# Side-chain recognition in a minibinder against cystatin-B

The target was cystatin-B, an inhibitor of cysteine proteases: MVDRLGGYSDIKPATDETQNICDAVKSNVEENTNKTYLEFKAVEYRVQIVAGVNYLIKVHVGGSDFLHMYVFQGPLLEGKADTKLKRVERHKNEDPLEPIRPYS

The starting binder was a helical protein of 84 residues: QRISREELRRAENRARLILEALAGGRLSPEQFVMKIKQIAVFLANYIEDPGERERSLEAVREAKTLADAYLVLLRVYRIVKAQQ

A model of the two together, with the target as the first chain:
């Protein structure tokens, strides 16, 4: 499997670790969107290797509503990794999980 | 064999430096994958459960991309850390 579109991977099915990452930033997401989510289920994701990992995660939040979440996880240091919500977008299921391209 | 905290920390530091080198353009993607897989194999041999160890080593062999190699390293790291 090869990386695509500015170095993001092909789509991967969510794992328990993907969900752990989502849960770690859930309160930040809720503050960002001004909503409280009863359903917050990671479905799939892409990753980009940088000096850490950029995750782009598709999260089901009930009915036909999804989020695309950008989360940075720093390299492991002293048994920990920094996990930071970078951006949240509101989406529908049919919207492709595509990273935003940065302008140079 | 049980990994020491010092050995685990050194593996963390090696992985971090390899990430930084890739981000700084000092490693090719092929070099990154090779170096990350070396760390993953080193750590996988500390996995206590024989089935999990074999599955992990197979996953390392099969990883070909930057993403797959690094994700396998993270998974193996977490297994080994949890055994401490």
């Amino acid at each position: 499997m090869v990386d695509r579109l500015g170095g993001y991977s092909d789509i991967k099915p969510a794992t328990d670790e993907t969900q752990n990452i989502c849960d770690a930033v859930k309160s930040n997401v809720e503050e960002n969107t001004n909503k409280t989510y009863l359903e917050f289920k990671a479905v799939e994701y892409r990753v980009q290797i940088v000096a850490g990992v950029n995750y782009l995660i598709k999260v089901h939040v009930g009915g036909s509503d999804f989020l695309h979440m950008y989360v940075f996880q720093g390299p492991l240091l002293e048994g920990k990794a920094d996990t930071k919500l970078k951006r949240v977008e509101r989406h529908k299921n049919e919207d492709p999980l595509e990273p935003i391209r940065p302008y140079s | 064999q049980r990994i020491s905290r010092e050995e685990l920390r050194r593996a963390e530091n090696r992985a971090r430096l390899i990430l930084e080198a890739l981000a700084g353009g000092r490693l090719s993607p092929e070099q990154f994958v090779m170096k990350i897989k070396q760390i993953a194999v080193f750590l996988a041999n500390y996995i206590e459960d024989p089935g999990e160890r074999e599955r992990s080593l197979e996953a390392v062999r099969e990883a070909k991309t930057l993403a797959d190699a690094y994700l396998v390293l993270l998974r193996v790291y977490r297994i080994v850390k949890a055994q401490q």

The site on the target included a hydrophobic patch around Ile49, Ala51 and Val53, a loop from Pro75 to Gly79, and the charged Lys12 and Glu17. Binder helices 1, 2 and 4 faced it.

All structures and binding effects here were model predictions, and experiments might show otherwise. Each design made replacements in the best binder so far, called the parent, and was compared with it.

## 1. Leu71Val and Lys81Asn

In helix 4, Leu71 rested against target Lys12, and Lys81 against target Gly79. The design underperformed badly in silico. Val71 met target Tyr55 instead, and Asn81 hardly reached Gly79, suggesting that the shorter side chains could not span the original gaps.

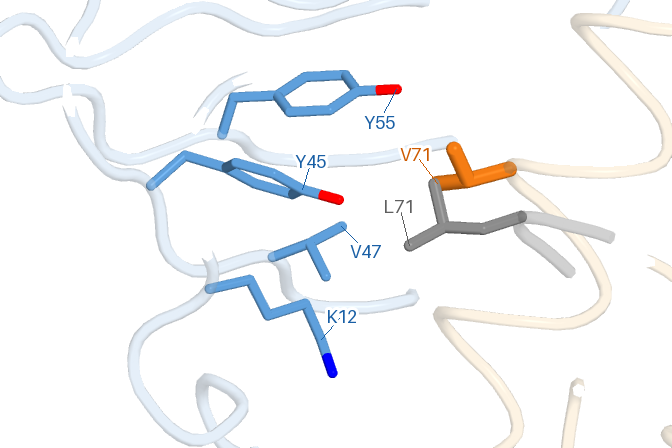
Leu71Val near target Lys12 and Tyr55, with the old side chain gray, the new one orange and target residues blue. The close-ups each come from a single predicted structure, whose polar contacts are dashed; the text counts only contacts that most of the models share.

## 2. Asp68Tyr and Leu71His

Both original residues engaged target Lys12, Asp68 through a salt bridge and Leu71 through packing. The calculation strongly disfavored the pair. No reliable binding arrangement emerged, perhaps because both partners of the lysine had been altered at once.

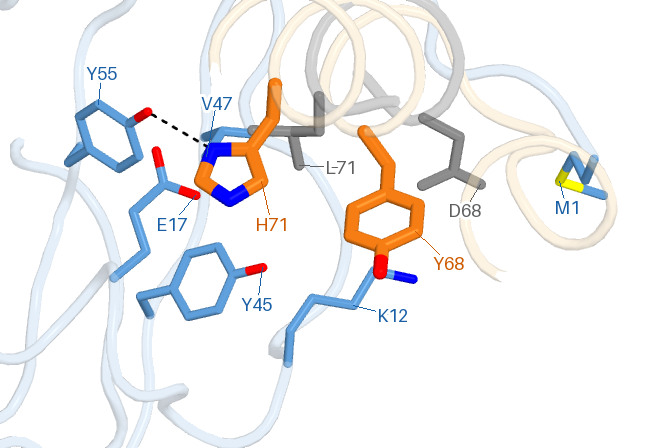
Leu71His and Asp68Tyr near target Lys12, Glu17 and Tyr55.

## 3. Ala67Ser and Arg78Gln

In helix 4, Ala67 grazed several target residues, including Ser9 and Val47, while Arg78 formed a salt bridge with target Glu17. This was a poorer predicted binder. Ser67 hydrogen-bonded to target Asp3, but Gln78 kept no stable contact. The lost charge pair probably outweighed the new bonding.

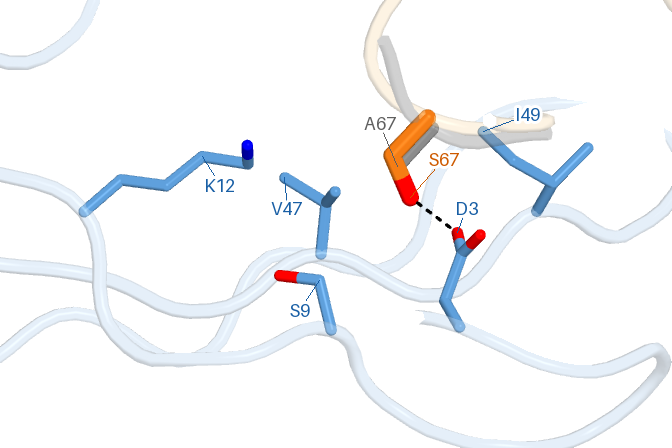
Ala67Ser near target Asp3, Ser9 and Val47.

## 4. Leu19Ile and Leu71Phe

Leu19, in helix 1, lay against target Ala51 and Pro75, and Leu71 against target Lys12. The modelled interface deteriorated sharply. The binder could not be placed with confidence, so contacts offered no explanation, although both new residues were still hydrophobic.

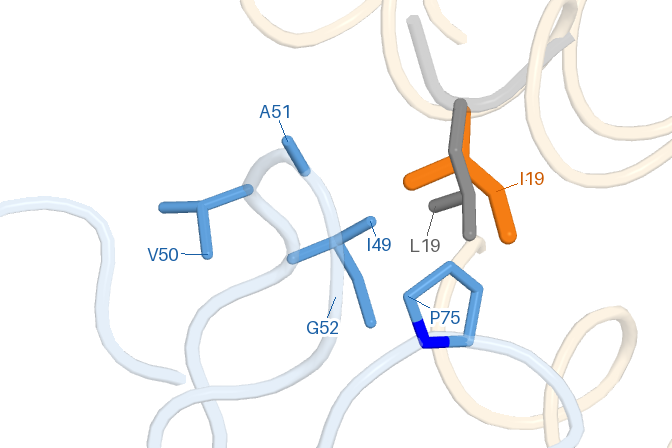
Leu19Ile near target Ala51 and Pro75.

## 5. Leu19Val and Leu71Asn

The same leucines, facing target Ala51, Pro75 and Lys12, were exchanged for a smaller and a polar residue. These replacements were expected to hurt greatly. The docking was again uncertain, and reduced nonpolar surface was only a possible cause.

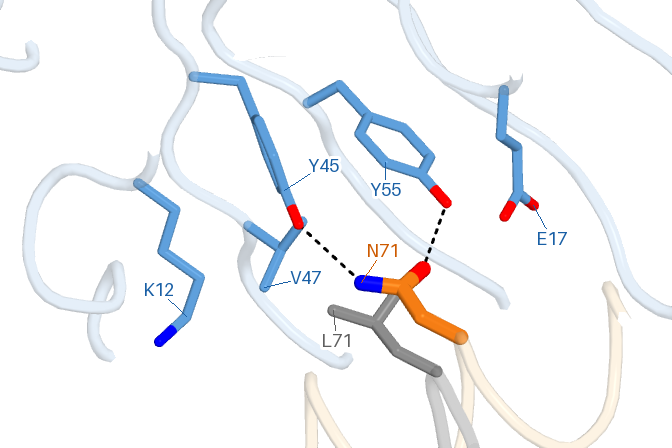
Leu71Asn near target Lys12, Val47 and Tyr55.

## 6. Glu12Met and Leu66Phe

Glu12, in helix 1, hydrogen-bonded to the backbone of target Glu78 and Gly79. Leu66, in helix 4, touched target Ile49. The design was a much poorer predicted binder. Phe66 added contacts with target Asp3, Arg4 and Leu5, but Met12 only brushed target Leu76, and binder Leu19 left Pro75. The gains apparently could not repay the lost hold on the loop.

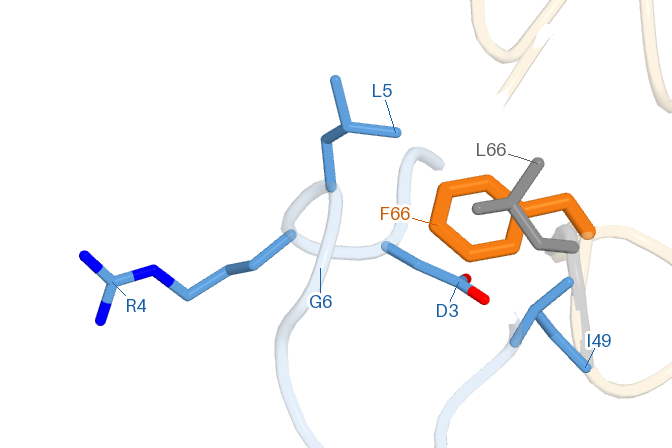
Leu66Phe near target Asp3, Arg4, Leu5 and Ile49.

## 7. Leu66Gln and Lys81Arg

Leu66 had leaned on target Ile49, and Lys81 on target Gly79. The design outperformed its parent in silico, and both replacements were carried forward. Gln66 made only a glancing contact with Ile49, while Arg81 stayed against Gly79. Arginine's broad guanidinium group may have suited the exposed backbone of glycine, but the contacts did not explain the gain or assign it to either replacement.

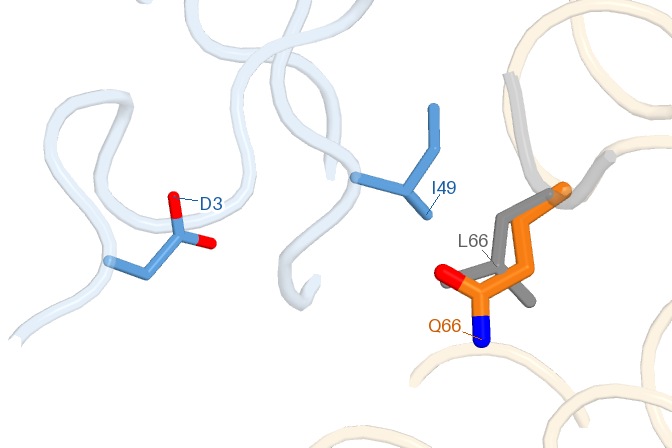
Leu66Gln near target Asp3 and Ile49.

## 8. Glu12Asp and Leu74Phe

In the new parent, Glu12 lay along target Leu76, Leu77 and Glu78 and kept its backbone hydrogen bonds. Leu74, in helix 4, touched target Leu76. The modelled interface deteriorated markedly. Asp12 bonded to the backbone of Leu77 and Glu78, close to the latter's negative charge, and Phe74 met target Glu17 and Leu77. Binder Tyr77 also lost Leu76. Charge repulsion and shifted loop packing were both plausible causes.

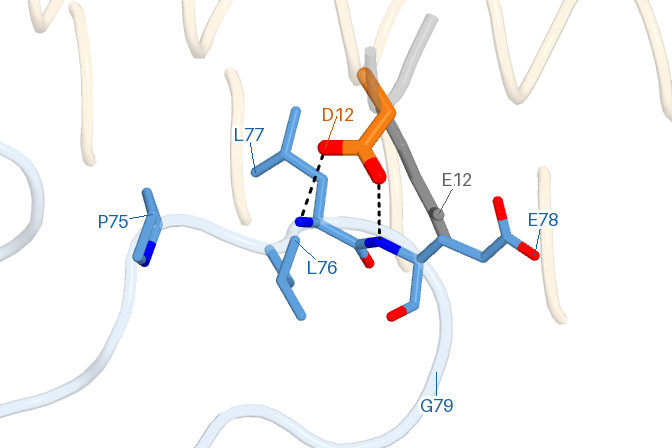
Glu12Asp beside the target loop from Pro75 to Gly79.

## 9. Ala67Glu and Arg78Glu

Ala67 lightly touched target Ser9, Lys12, Val47 and Ile49, and Arg78 paired with target Glu17. The calculation disfavored this design. Glu67 gained a salt bridge to target Arg4 and packed against Ser9 and Val47, but Glu78 had no lasting partner. As in design 3, gains at position 67 seemed not to cover the loss of Glu17.

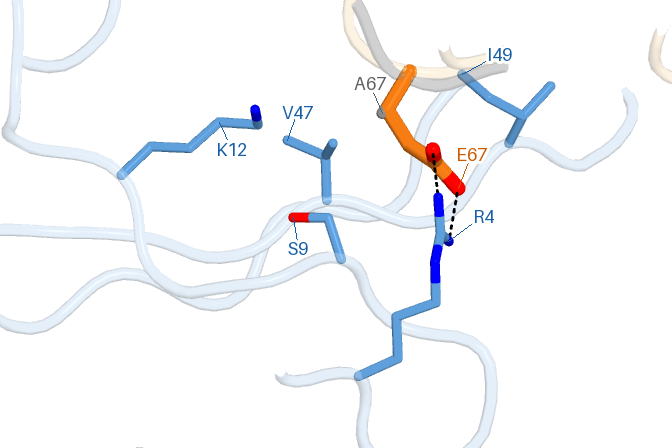
Ala67Glu near target Arg4, Ser9 and Val47.

## 10. Glu12Gln and Arg81Lys

Glu12 held the backbone of target Glu78 and Gly79, and Arg81 rested on Gly79. The design underperformed in silico. Gln12 bonded to the backbone of target Leu76 instead, and the restored Lys81 found no steady contact. A neutral amide may have been an imperfect substitute for a carboxylate, though either replacement could have loosened that end of the loop.

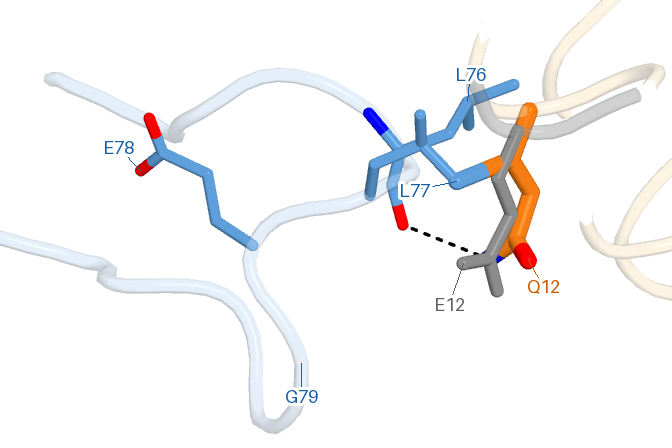
Glu12Gln near target Leu76, Leu77, Glu78 and Gly79.

## 11. Leu71Ile and Arg81Glu

Leu71 adjoined target Lys12, and Arg81 adjoined target Gly79. The pair was expected to hurt severely. No dependable complex was obtained, leaving the cause open. Isoleucine branches closer to the backbone than leucine does, and the new glutamate might have been repelled by target Glu78.

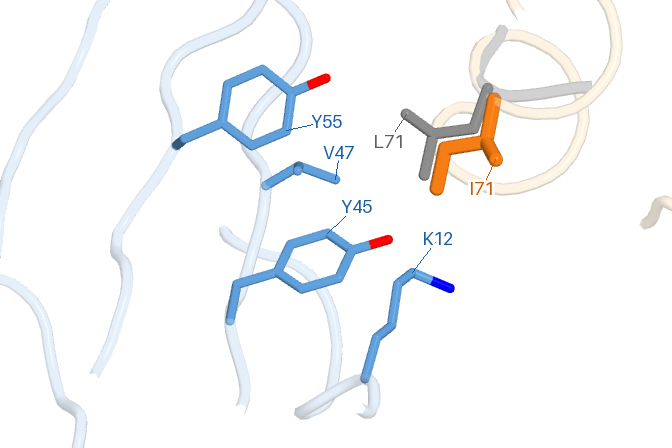
Leu71Ile, with the variant overlaid on the earlier design's pose, near target Lys12 and Tyr55.

## 12. Arg16Ala and Arg78Lys

Arg16, in helix 1, covered target Pro75, while Arg78 both packed and paired with target Glu17. The result was a far poorer predicted binder. Lys78 kept the salt bridge without the packing, Ala16 scarcely reached Pro75, and binder Tyr77 and Arg81 both left target Gly79. The arginines probably contributed surface as well as charge.

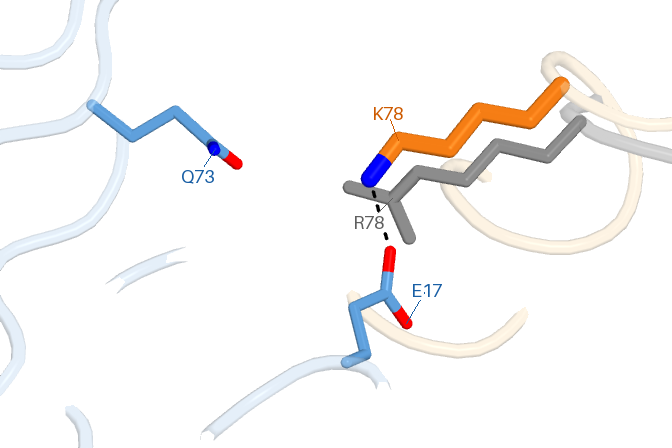
Arg78Lys near target Glu17 and Gln73.

## 13. Asp68Glu and Arg81Tyr

Asp68 formed the salt bridge to target Lys12, and Arg81 touched target Gly79. The modelled interface deteriorated. Tyr81 lay against Gly79 and bonded to the backbone of target Glu78, but binder Glu12 lost part of its hold on that loop. The longer Glu68 only skimmed Lys12, suggesting that the salt bridge depended on length as well as charge.

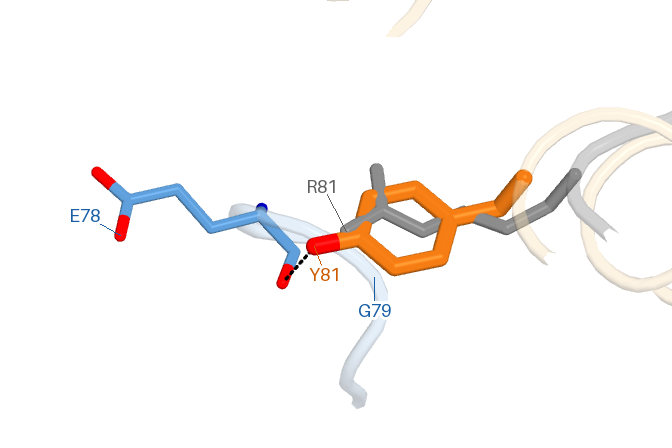
Arg81Tyr near target Glu78 and Gly79.

## 14. Ala67Gly and Tyr77Trp

Ala67 sat at the edge of target Val47 and Ile49, and Tyr77, in helix 4, spanned target Leu76 and Gly79. This combination was heavily disfavored by the calculation. Gly67 remained a marginal contact, Trp77 kept only Leu76, and binder Glu12 no longer packed against target Glu78. Glycine may have destabilized the helix, or the larger ring may have crowded the loop.

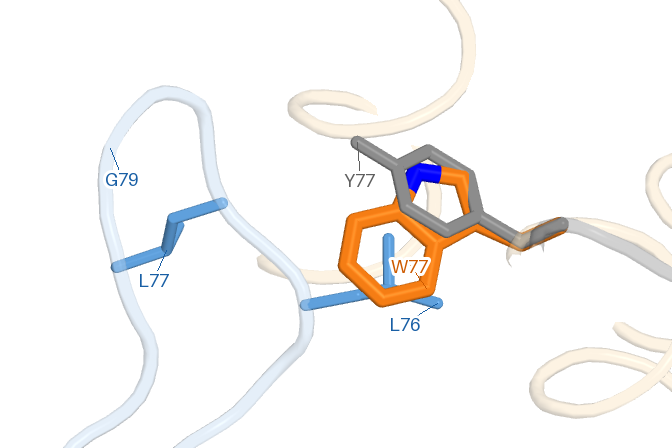
Tyr77Trp near target Leu76, Leu77 and Gly79.

## 15. Leu22Tyr and Tyr77Phe

Leu22, in helix 1, only just reached target Ile49, while Tyr77 touched target Leu76 and Gly79. The modelled interface improved, and this design became the parent. Tyr22 settled against Ile49, binder Ala23 gained target Val50, and Phe77 retained Leu76. Fuller coverage of the hydrophobic patch was a likely reason, although neither replacement was tested alone. Phe77 gave up Gly79 just as Trp77 had, so that contact appeared dispensable.

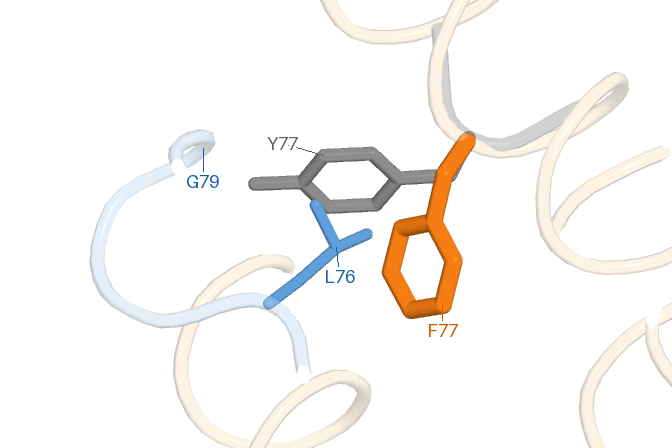
Tyr77Phe near target Leu76 and Gly79.

## 16. Glu12Asn and Phe32Leu

Glu12 still bonded to the backbone of target Glu78 and Gly79, and Phe32, in helix 2, pressed against target Ile49. The design underperformed in silico by a wide margin. Asn12 touched only target Leu77, Leu32 nearly lost Ile49, and contacts with target Val50, Ala51 and Gly79 fell away elsewhere. The smaller side chains seemed to loosen both the loop and the patch.

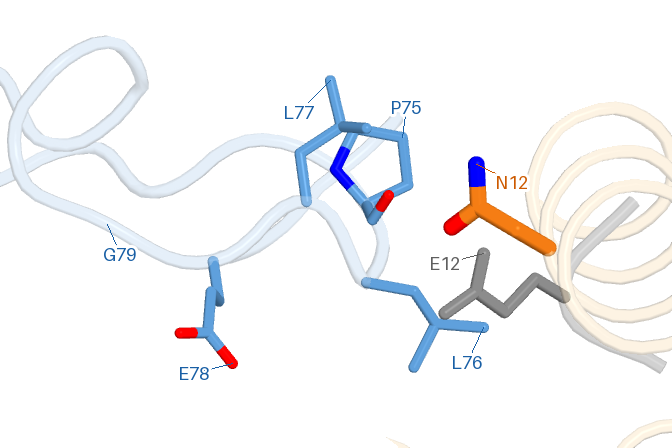
Glu12Asn beside the target loop from Pro75 to Gly79.

## 17. Glu12Phe and Glu30Tyr

Glu12 provided packing and hydrogen bonds at the target loop, whereas Glu30, in helix 2, had no consistent target contact. The calculation strongly disfavored the design. Phe12 lay against target Leu76 and Leu77 but could not form the hydrogen bonds, and binder Arg81 gained one to Gly79. Tyr30 remained unengaged, which made position 12 the likelier cause.

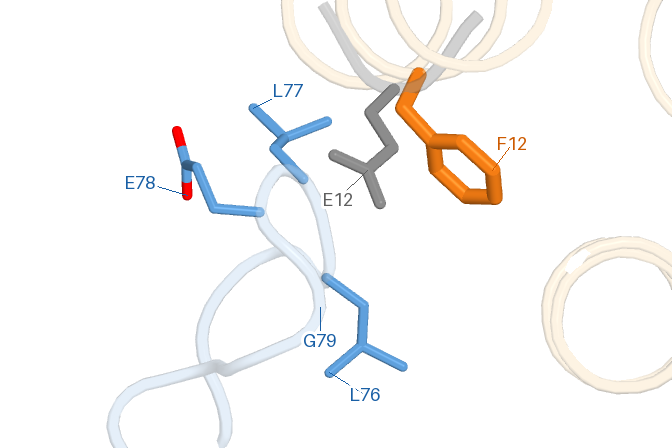
Glu12Phe near target Leu76, Leu77, Glu78 and Gly79.

## What the predictions favored

The best binder was design 15, which carried Leu22Tyr, Leu66Gln, Tyr77Phe and Lys81Arg. It had a confidently modelled interface and far outperformed the starting binder in silico.

Its sequence was: QRISREELRRAENRARLILEAYAGGRLSPEQFVMKIKQIAVFLANYIEDPGERERSLEAVREAKTQADAYLVLLRVFRIVRAQQ

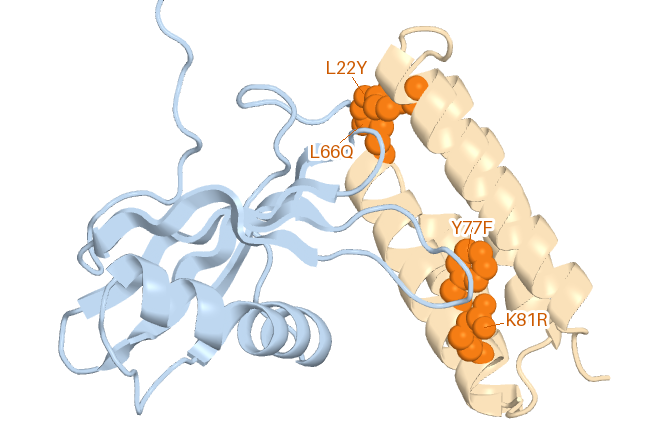
The final complex, with the target pale blue, the binder pale orange and the side chains that differ from the start as orange spheres.

Because replacements came in pairs, preferences at single positions remained inferences. Over the target's hydrophobic patch, the predictions favored aromatic rings around Ile49, supplied by binder Tyr22, Phe32 and Tyr70, with Leu19 and Ala23 against Ala51. Binder position 66 tolerated a polar glutamine.

At the target loop, they favored binder Glu12, whose carboxylate had the reach to bond to the backbone of Glu78 and Gly79. Binder Leu74 and Phe77 gave target Leu76 nonpolar partners, while the long side chains of Arg16 and Arg81 covered target Pro75 and Gly79. The target's charges were best met by binder Asp68 and Leu71 at Lys12, and by Arg78 at Glu17.

The calculations argued against replacing binder Glu12, Leu71 or Arg78, since every design that did so fell behind its parent, even with close chemical relatives. They also disfavored trading established loop contacts or salt bridges for new contacts near the target's N-terminus.